Engineer: A tryptophan sits in a loop at the site on our target, a cyclophilin-like domain-containing protein. The target sequence is: METLNPPKLRISMGAQVLTATLYDNAAARDFAALLPLTLSLQDYAGTEKISDLPARLSTQGAPTGHTPAAGDLAYYAPWGNLALFYRPFRHSAGLVVLGKLEGDVEVFRAAGPVMVKLELLP

The starting design is a 63-residue minibinder: MSLEEFANRLAEAGFGDRFREMVLDKARLAGITTPEAMFEKFSKELSPDYLKRFIKAYKRIMQ

Predicted complex (target, then binder):
Amino acid sequence: METLNPPKLRISMGAQVLTATLYDNAAARDFAALLPLTLSLQDYAGTEKISDLPARLSTQGAPTGHTPAAGDLAYYAPWGNLALFYRPFRHSAGLVVLGKLEGDVEVFRAAGPVMVKLELLP
Amino acid sequence: MSLEEFANRLAEAGFGDRFREMVLDKARLAGITTPEAMFEKFSKELSPDYLKRFIKAYKRIMQ
Repeated sequence: METLNPPKLRISMGAQVLTATLYDNAAARDFAALLPLTLSLQDYAGTEKISDLPARLSTQGAPTGHTPAAGDLAYYAPWGNLALFYRPFRHSAGLVVLGKLEGDVEVFRAAGPVMVKLELLP
Repeated sequence: MSLEEFANRLAEAGFGDRFREMVLDKARLAGITTPEAMFEKFSKELSPDYLKRFIKAYKRIMQ
């Protein structure tokens, strides 16, 4: 019995809803254990929305960095923040991918902070 | 040493370019203008795994 359904989460932004599928890694497991969360996501760099998390995530076994693509849901270890990418960004040491957003990530390009609710799906 | 030069030295010490940009952005928003003040503030905010590296790097850069 090795294959498990990967954890999925719902990301609600007003009437807009996206899902994401989490990877099987320590940071993603710690992140899932924090859910549900309501976060105020702020613009950063024109490529992502970010928010602090209420707890640090384990980065055991993670690569030293990652080059983000649109749709990446990630954790930036130095500051302990969540990062939701809607555009690519250059290679970032300390960035750990948690999962992949599903659906139209362009909804996150809207200017200004947005409130989102993140919750595990059954 | 300017904040920009200090941040550049942090990037070169292995923290990387994203760390450099976030340090400068956080300093700007907080009204911080010196590396000493930046060190004091961020020593309270960095994750434990990064704090030890940050202290070591600060001492080497500022000596």

Analyst: That tryptophan is the target's W79, next to P78. The binder faces the site with its second helix and the stretch running from its third helix into its fourth. Every structure and outcome here is a computed prediction, untested by experiment.

Engineer: The start is our current lead. In its fourth helix, Y50 rests on target A77 and P78. What does Y50W do?

Analyst: Computed binding holds about level, so the mutation is not kept. W50 touches target P78, A93 and G94 but leaves A77, so the larger ring may just trade one contact for others.

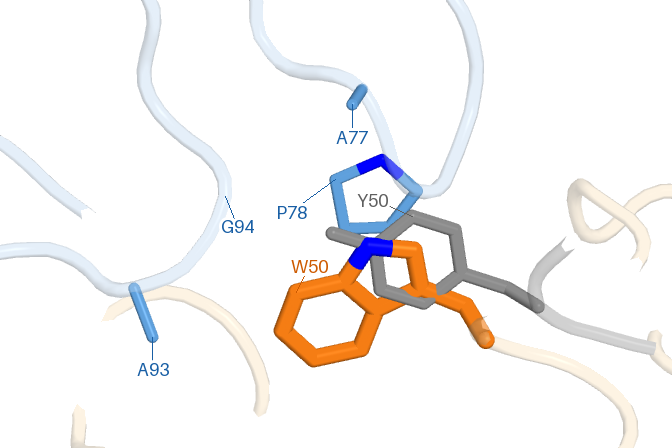
Y50W is shown with the old side chain gray, the new one orange, and target A77, P78, A93 and G94 blue. In every panel, a dashed line is a polar contact in that particular model; the text goes by what most predictions agree on, which may be fewer bonds.

Engineer: Binder D17 forms a salt bridge with target R90, and L46, in a binder loop, lies against target P78 and W79. What about D17W with L46W?

Analyst: Computed binding goes down sharply, and the binder has no reliable placement. Losing a charge pair or crowding the target loop could be responsible, but this step cannot separate them.

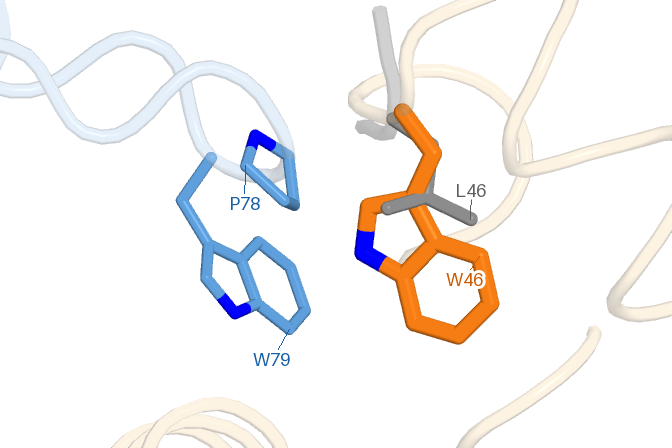
L46W is shown beside target P78 and W79.

Engineer: And A13E? That alanine, in the binder's first helix, makes no lasting contact with the target.

Analyst: There is little change in computed binding, and the current lead stays. The glutamate finds no steady partner either, probably because it lies away from the interface.

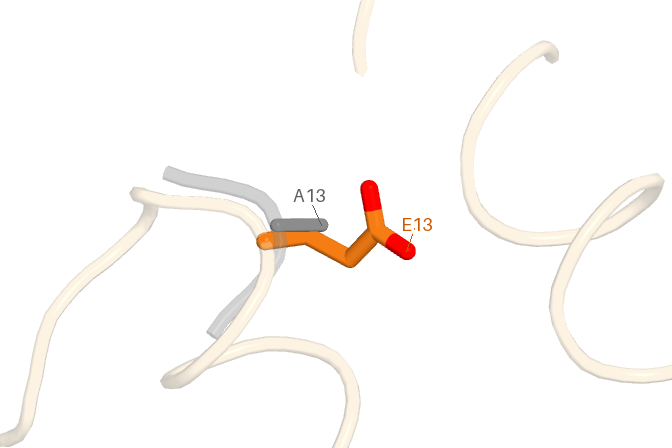
A13E is shown, with no target residue near enough to draw.

Engineer: In the binder's loop, S47 touches target R56 and hydrogen bonds to the backbones of A77 and P78. How does S47G fare?

Analyst: Computed binding is about the same, so serine stays. Glycine retains only the backbone-to-backbone bond with target P78, while binder M22 gains a backbone hydrogen bond to target Y44. The serine side chain seems dispensable.

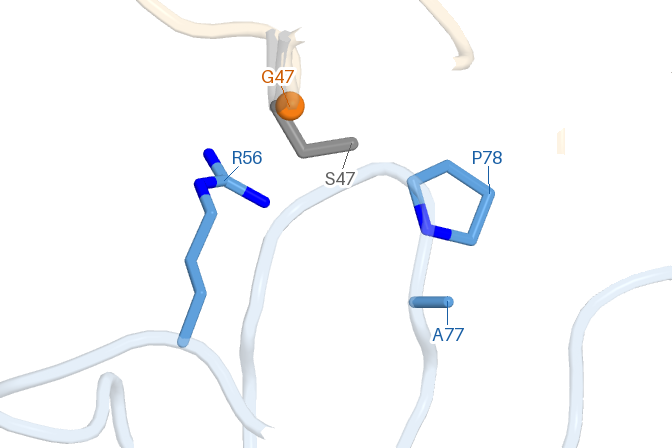
S47G appears with target R56, A77 and P78.

Engineer: R18, in the binder's second helix, pairs with target E48 and leans on Y76 and S92. What happens with R18Y?

Analyst: Computed binding goes down, and the pose becomes uncertain. Tyrosine offers a ring for packing but no positive charge, so the missing salt bridge is a plausible cause.

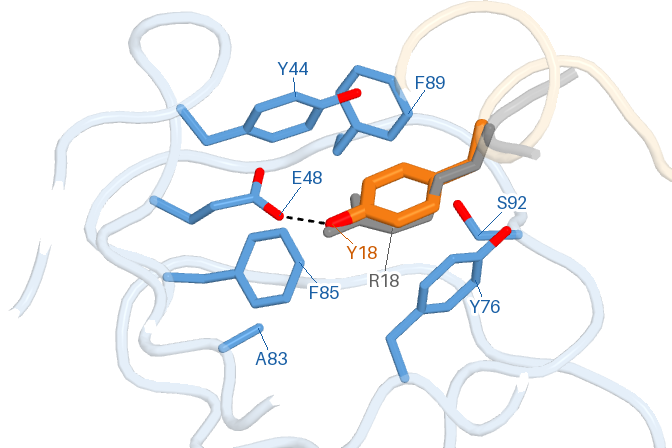
R18Y is shown among target Y44, E48, Y76, F85, F89 and S92.

Engineer: Suppose that arginine changes through R18E, together with M22R. Binder M22 nestles against target Y44, Y76 and W79.

Analyst: That sends computed binding far down, with no dependable pose to inspect. Glutamate could repel target E48, and arginine would put a charge where methionine fits among aromatic rings. Either or both may matter.

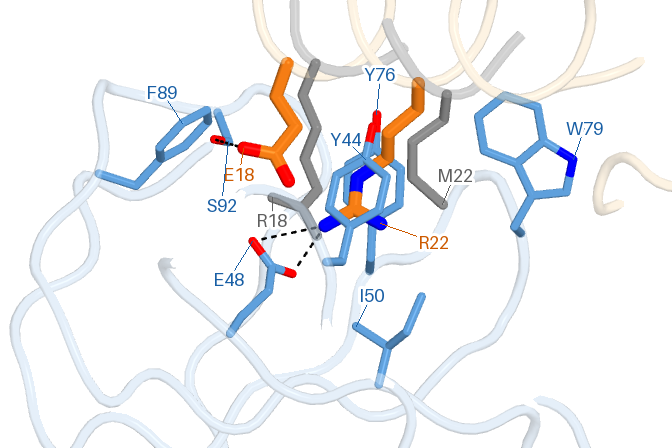
R18E and M22R are shown with target residues including Y44, E48, Y76 and W79.

Engineer: E21, on the same binder helix, also makes a salt bridge with target R90. What does E21W give?

Analyst: Essentially unchanged computed binding, so it is not carried forward. W21 only grazes target Y44 and F89, and binder M22 gains a backbone hydrogen bond to Y44. Perhaps the bridge is worth little, or these contacts offset its loss.

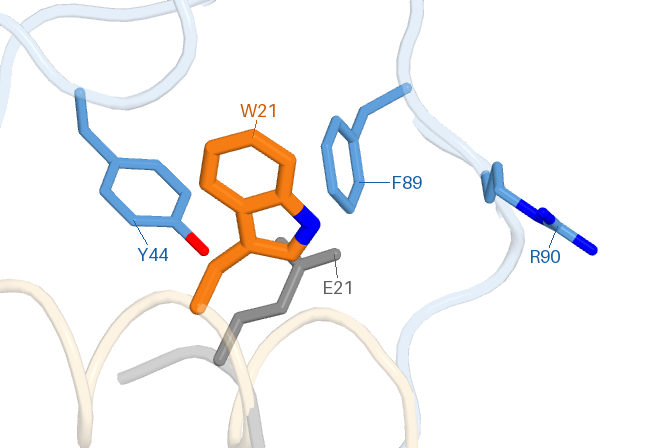
E21W is shown near target Y44, F89 and R90.

Engineer: Binder F19 sits against target P78 and W79 and has a backbone hydrogen bond to Y76, while binder D25 just brushes target Y44. How about F19W with D25S?

Analyst: Computed binding goes down a long way. No trustworthy pose emerges. The larger ring may not fit against the target loop, though a cost from D25S cannot be excluded.

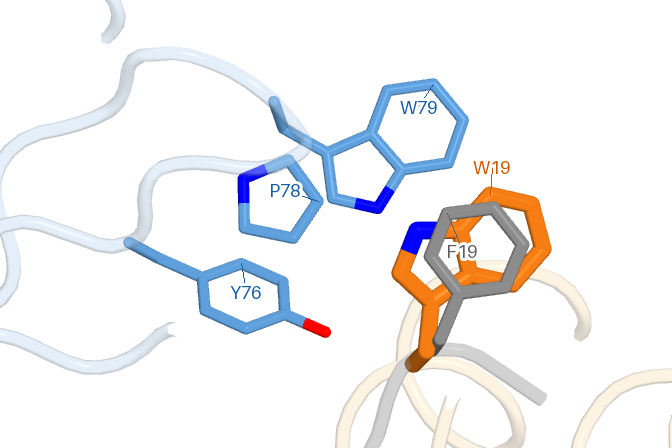
F19W is shown against target Y76, P78 and W79.

Engineer: The next step combines F15L and Y50W. F15, in a binder loop, hardly reaches target A93, and binder Y50 lies on target A77 and P78.

Analyst: Computed binding goes up, and this pair becomes the current lead. W50 now spans target A77, P78, A93 and G94, while L15 still only skims A93. Since Y50W alone makes little difference, F15L seems to contribute, either by itself or by letting the tryptophan settle.

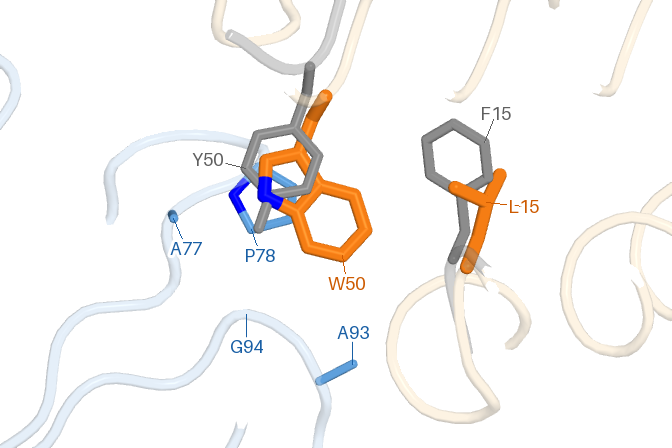
F15L and Y50W are shown with target A77, P78, A93 and G94.

Engineer: On that design, what does L46W do alone, replacing the leucine that meets target P78 and W79?

Analyst: It takes computed binding down, so leucine stays. W46 keeps the contact with target W79 but loses P78. A branched side chain probably fits between the two better than a broad, flat ring.

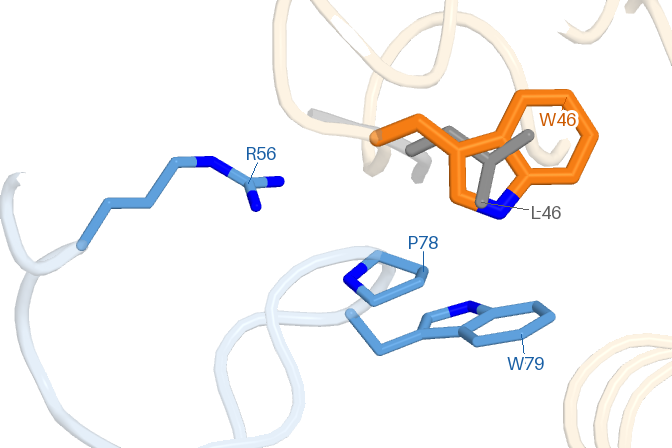
L46W appears alongside target R56, P78 and W79.

Engineer: What about E21D, which shortens the binder glutamate paired with target R90?

Analyst: Computed binding goes up, and D21 joins the current lead. It gives up the salt bridge and scarcely meets target Y44, but binder D25, a helical turn away, gains a hydrogen bond to Y44. The benefit may therefore be indirect, with the shorter side chain letting a neighbor engage.

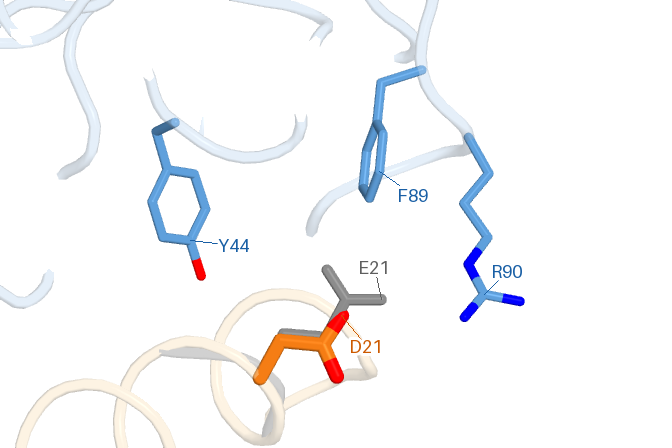
E21D is shown with target Y44, F89 and R90.

Engineer: Back to binder S47, with its contacts to target R56, A77 and P78. What follows from S47D?

Analyst: Up goes computed binding, and the mutation is carried forward. D47 keeps the backbone bond with target P78 and also packs against that proline, while the R56 and A77 contacts disappear. A snugger loop fit may explain it. Attraction to R56 is conceivable, but no salt bridge appears.

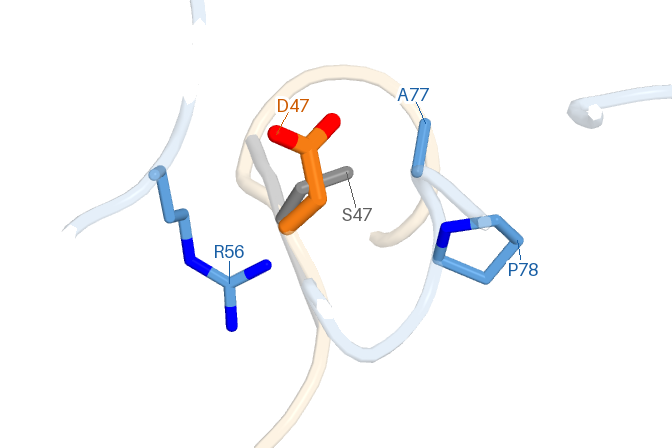
S47D is shown beside target R56, A77 and P78.

Engineer: Now take D17A with D47E. Binder D17 touches and charge-pairs with target R90, and binder D47 holds target P78.

Analyst: Together they bring computed binding down. A17 barely reaches target R90, while E47 keeps its P78 contacts and adds target R56. Binder F42 picks up target W79, and binder W50 loses target A77. The lost salt bridge is a reasonable suspect, but the longer glutamate could also shift the loop.

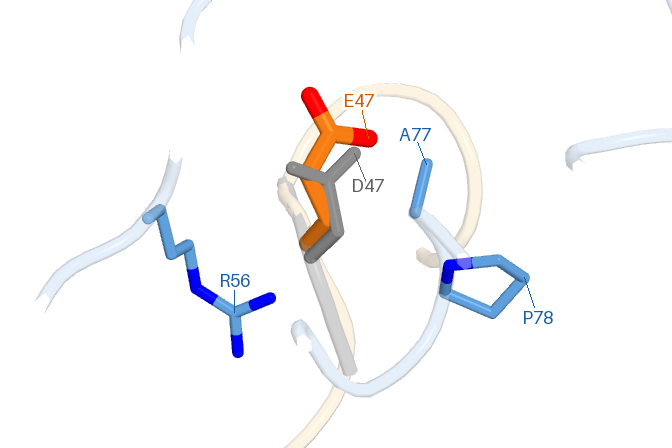
D47E is shown next to target R56, A77 and P78.

Engineer: F19Y adds a hydroxyl to the binder ring that lies on target P78 and W79. What is the result?

Analyst: Computed binding goes down steeply. Y19 makes the same contacts, including the backbone hydrogen bond to target Y76, so they do not explain the drop. One possibility is that the hydroxyl is buried without a partner.

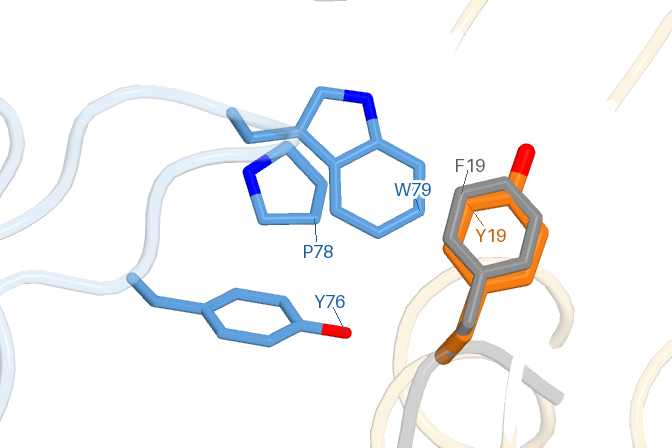
F19Y is shown with target Y76, P78 and W79.

Engineer: And L46S, at the binder leucine that shares target P78 and W79?

Analyst: Computed binding goes down heavily. S46 loses both contacts and only brushes target R56, although binder F42 now meets target W79. Serine is probably too small and polar to cover this patch. Taken with L46W, that suggests both shape and hydrophobicity count.

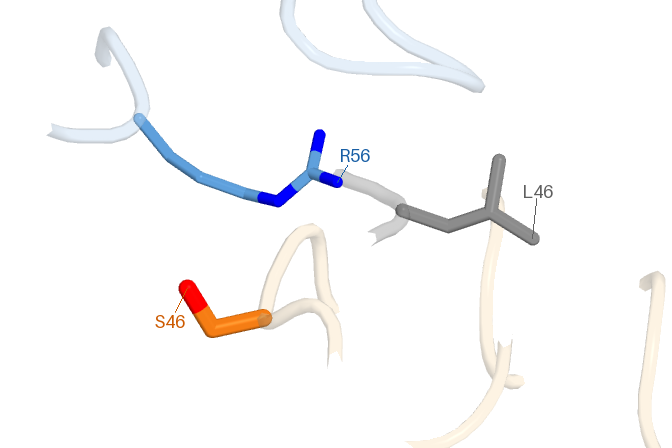
L46S is shown near target R56, with the old binder laid onto the new pose.

Engineer: In the binder's second helix, V23 touches target W79 and D25 hydrogen bonds to target Y44. What do V23N and D25P do together?

Analyst: Computed binding goes far down, and the current lead stands. N23 still touches target W79 and hydrogen bonds to it, but P25 has no steady contact. Binder F19 loses W79 as binder F42 and E45 gain it, and binder D47 forms a salt bridge with target R56. Proline may distort the helix, or asparagine may be too polar here. Added contacts evidently need not mean a better fit.

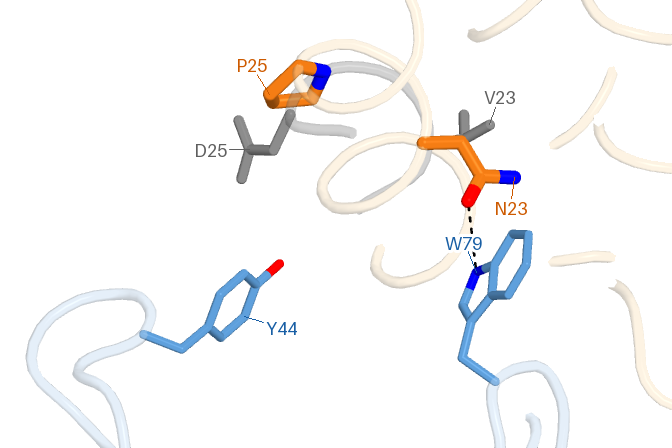
V23N and D25P are shown with target Y44 and W79.

Engineer: Which design comes out best overall?

Analyst: The one carrying F15L, E21D, S47D and Y50W. Its computed binding is far above the start's, and its interface is confidently predicted. Its sequence is: MSLEEFANRLAEAGLGDRFRDMVLDKARLAGITTPEAMFEKFSKELDPDWLKRFIKAYKRIMQ

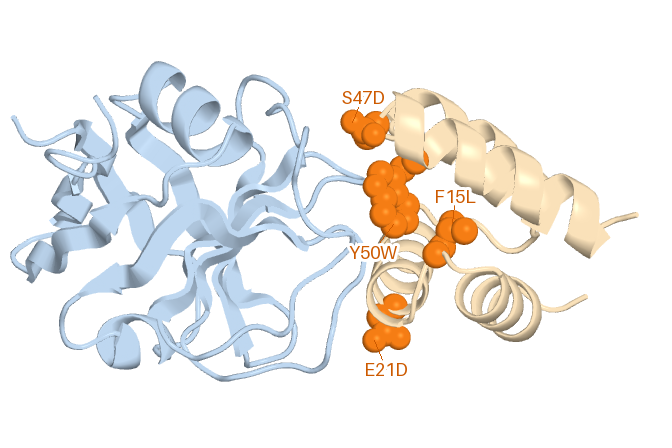
The whole final complex shows the target in pale blue and the binder in pale orange, with side chains that differ from the start as orange spheres.

Engineer: So what does this target want from a binder?

Analyst: The predictions favor a closely fitted, nonpolar cover for target P78 and W79. Binder F19 and L46 touch both, while M22, V23 and K26 add packing on W79. Phenylalanine is preferred at 19 and leucine at 46. Beside them, binder W50 extends the cover to target A93 and G94, with a gain seen only alongside L15.

Around that core, they favor binder R18 facing target E48, and probably binder D17 facing target R90. Short acidic side chains suit binder positions 21 and 47, with D25 bonding to target Y44 and the backbone of 47 bonding to target P78.

They disfavor tyrosine at binder positions 18 or 19, and either a bulky ring or a small polar residue at 46. A charge at 22, a polar residue at 23 and proline at 25 also look risky, though each appears only in a paired mutation.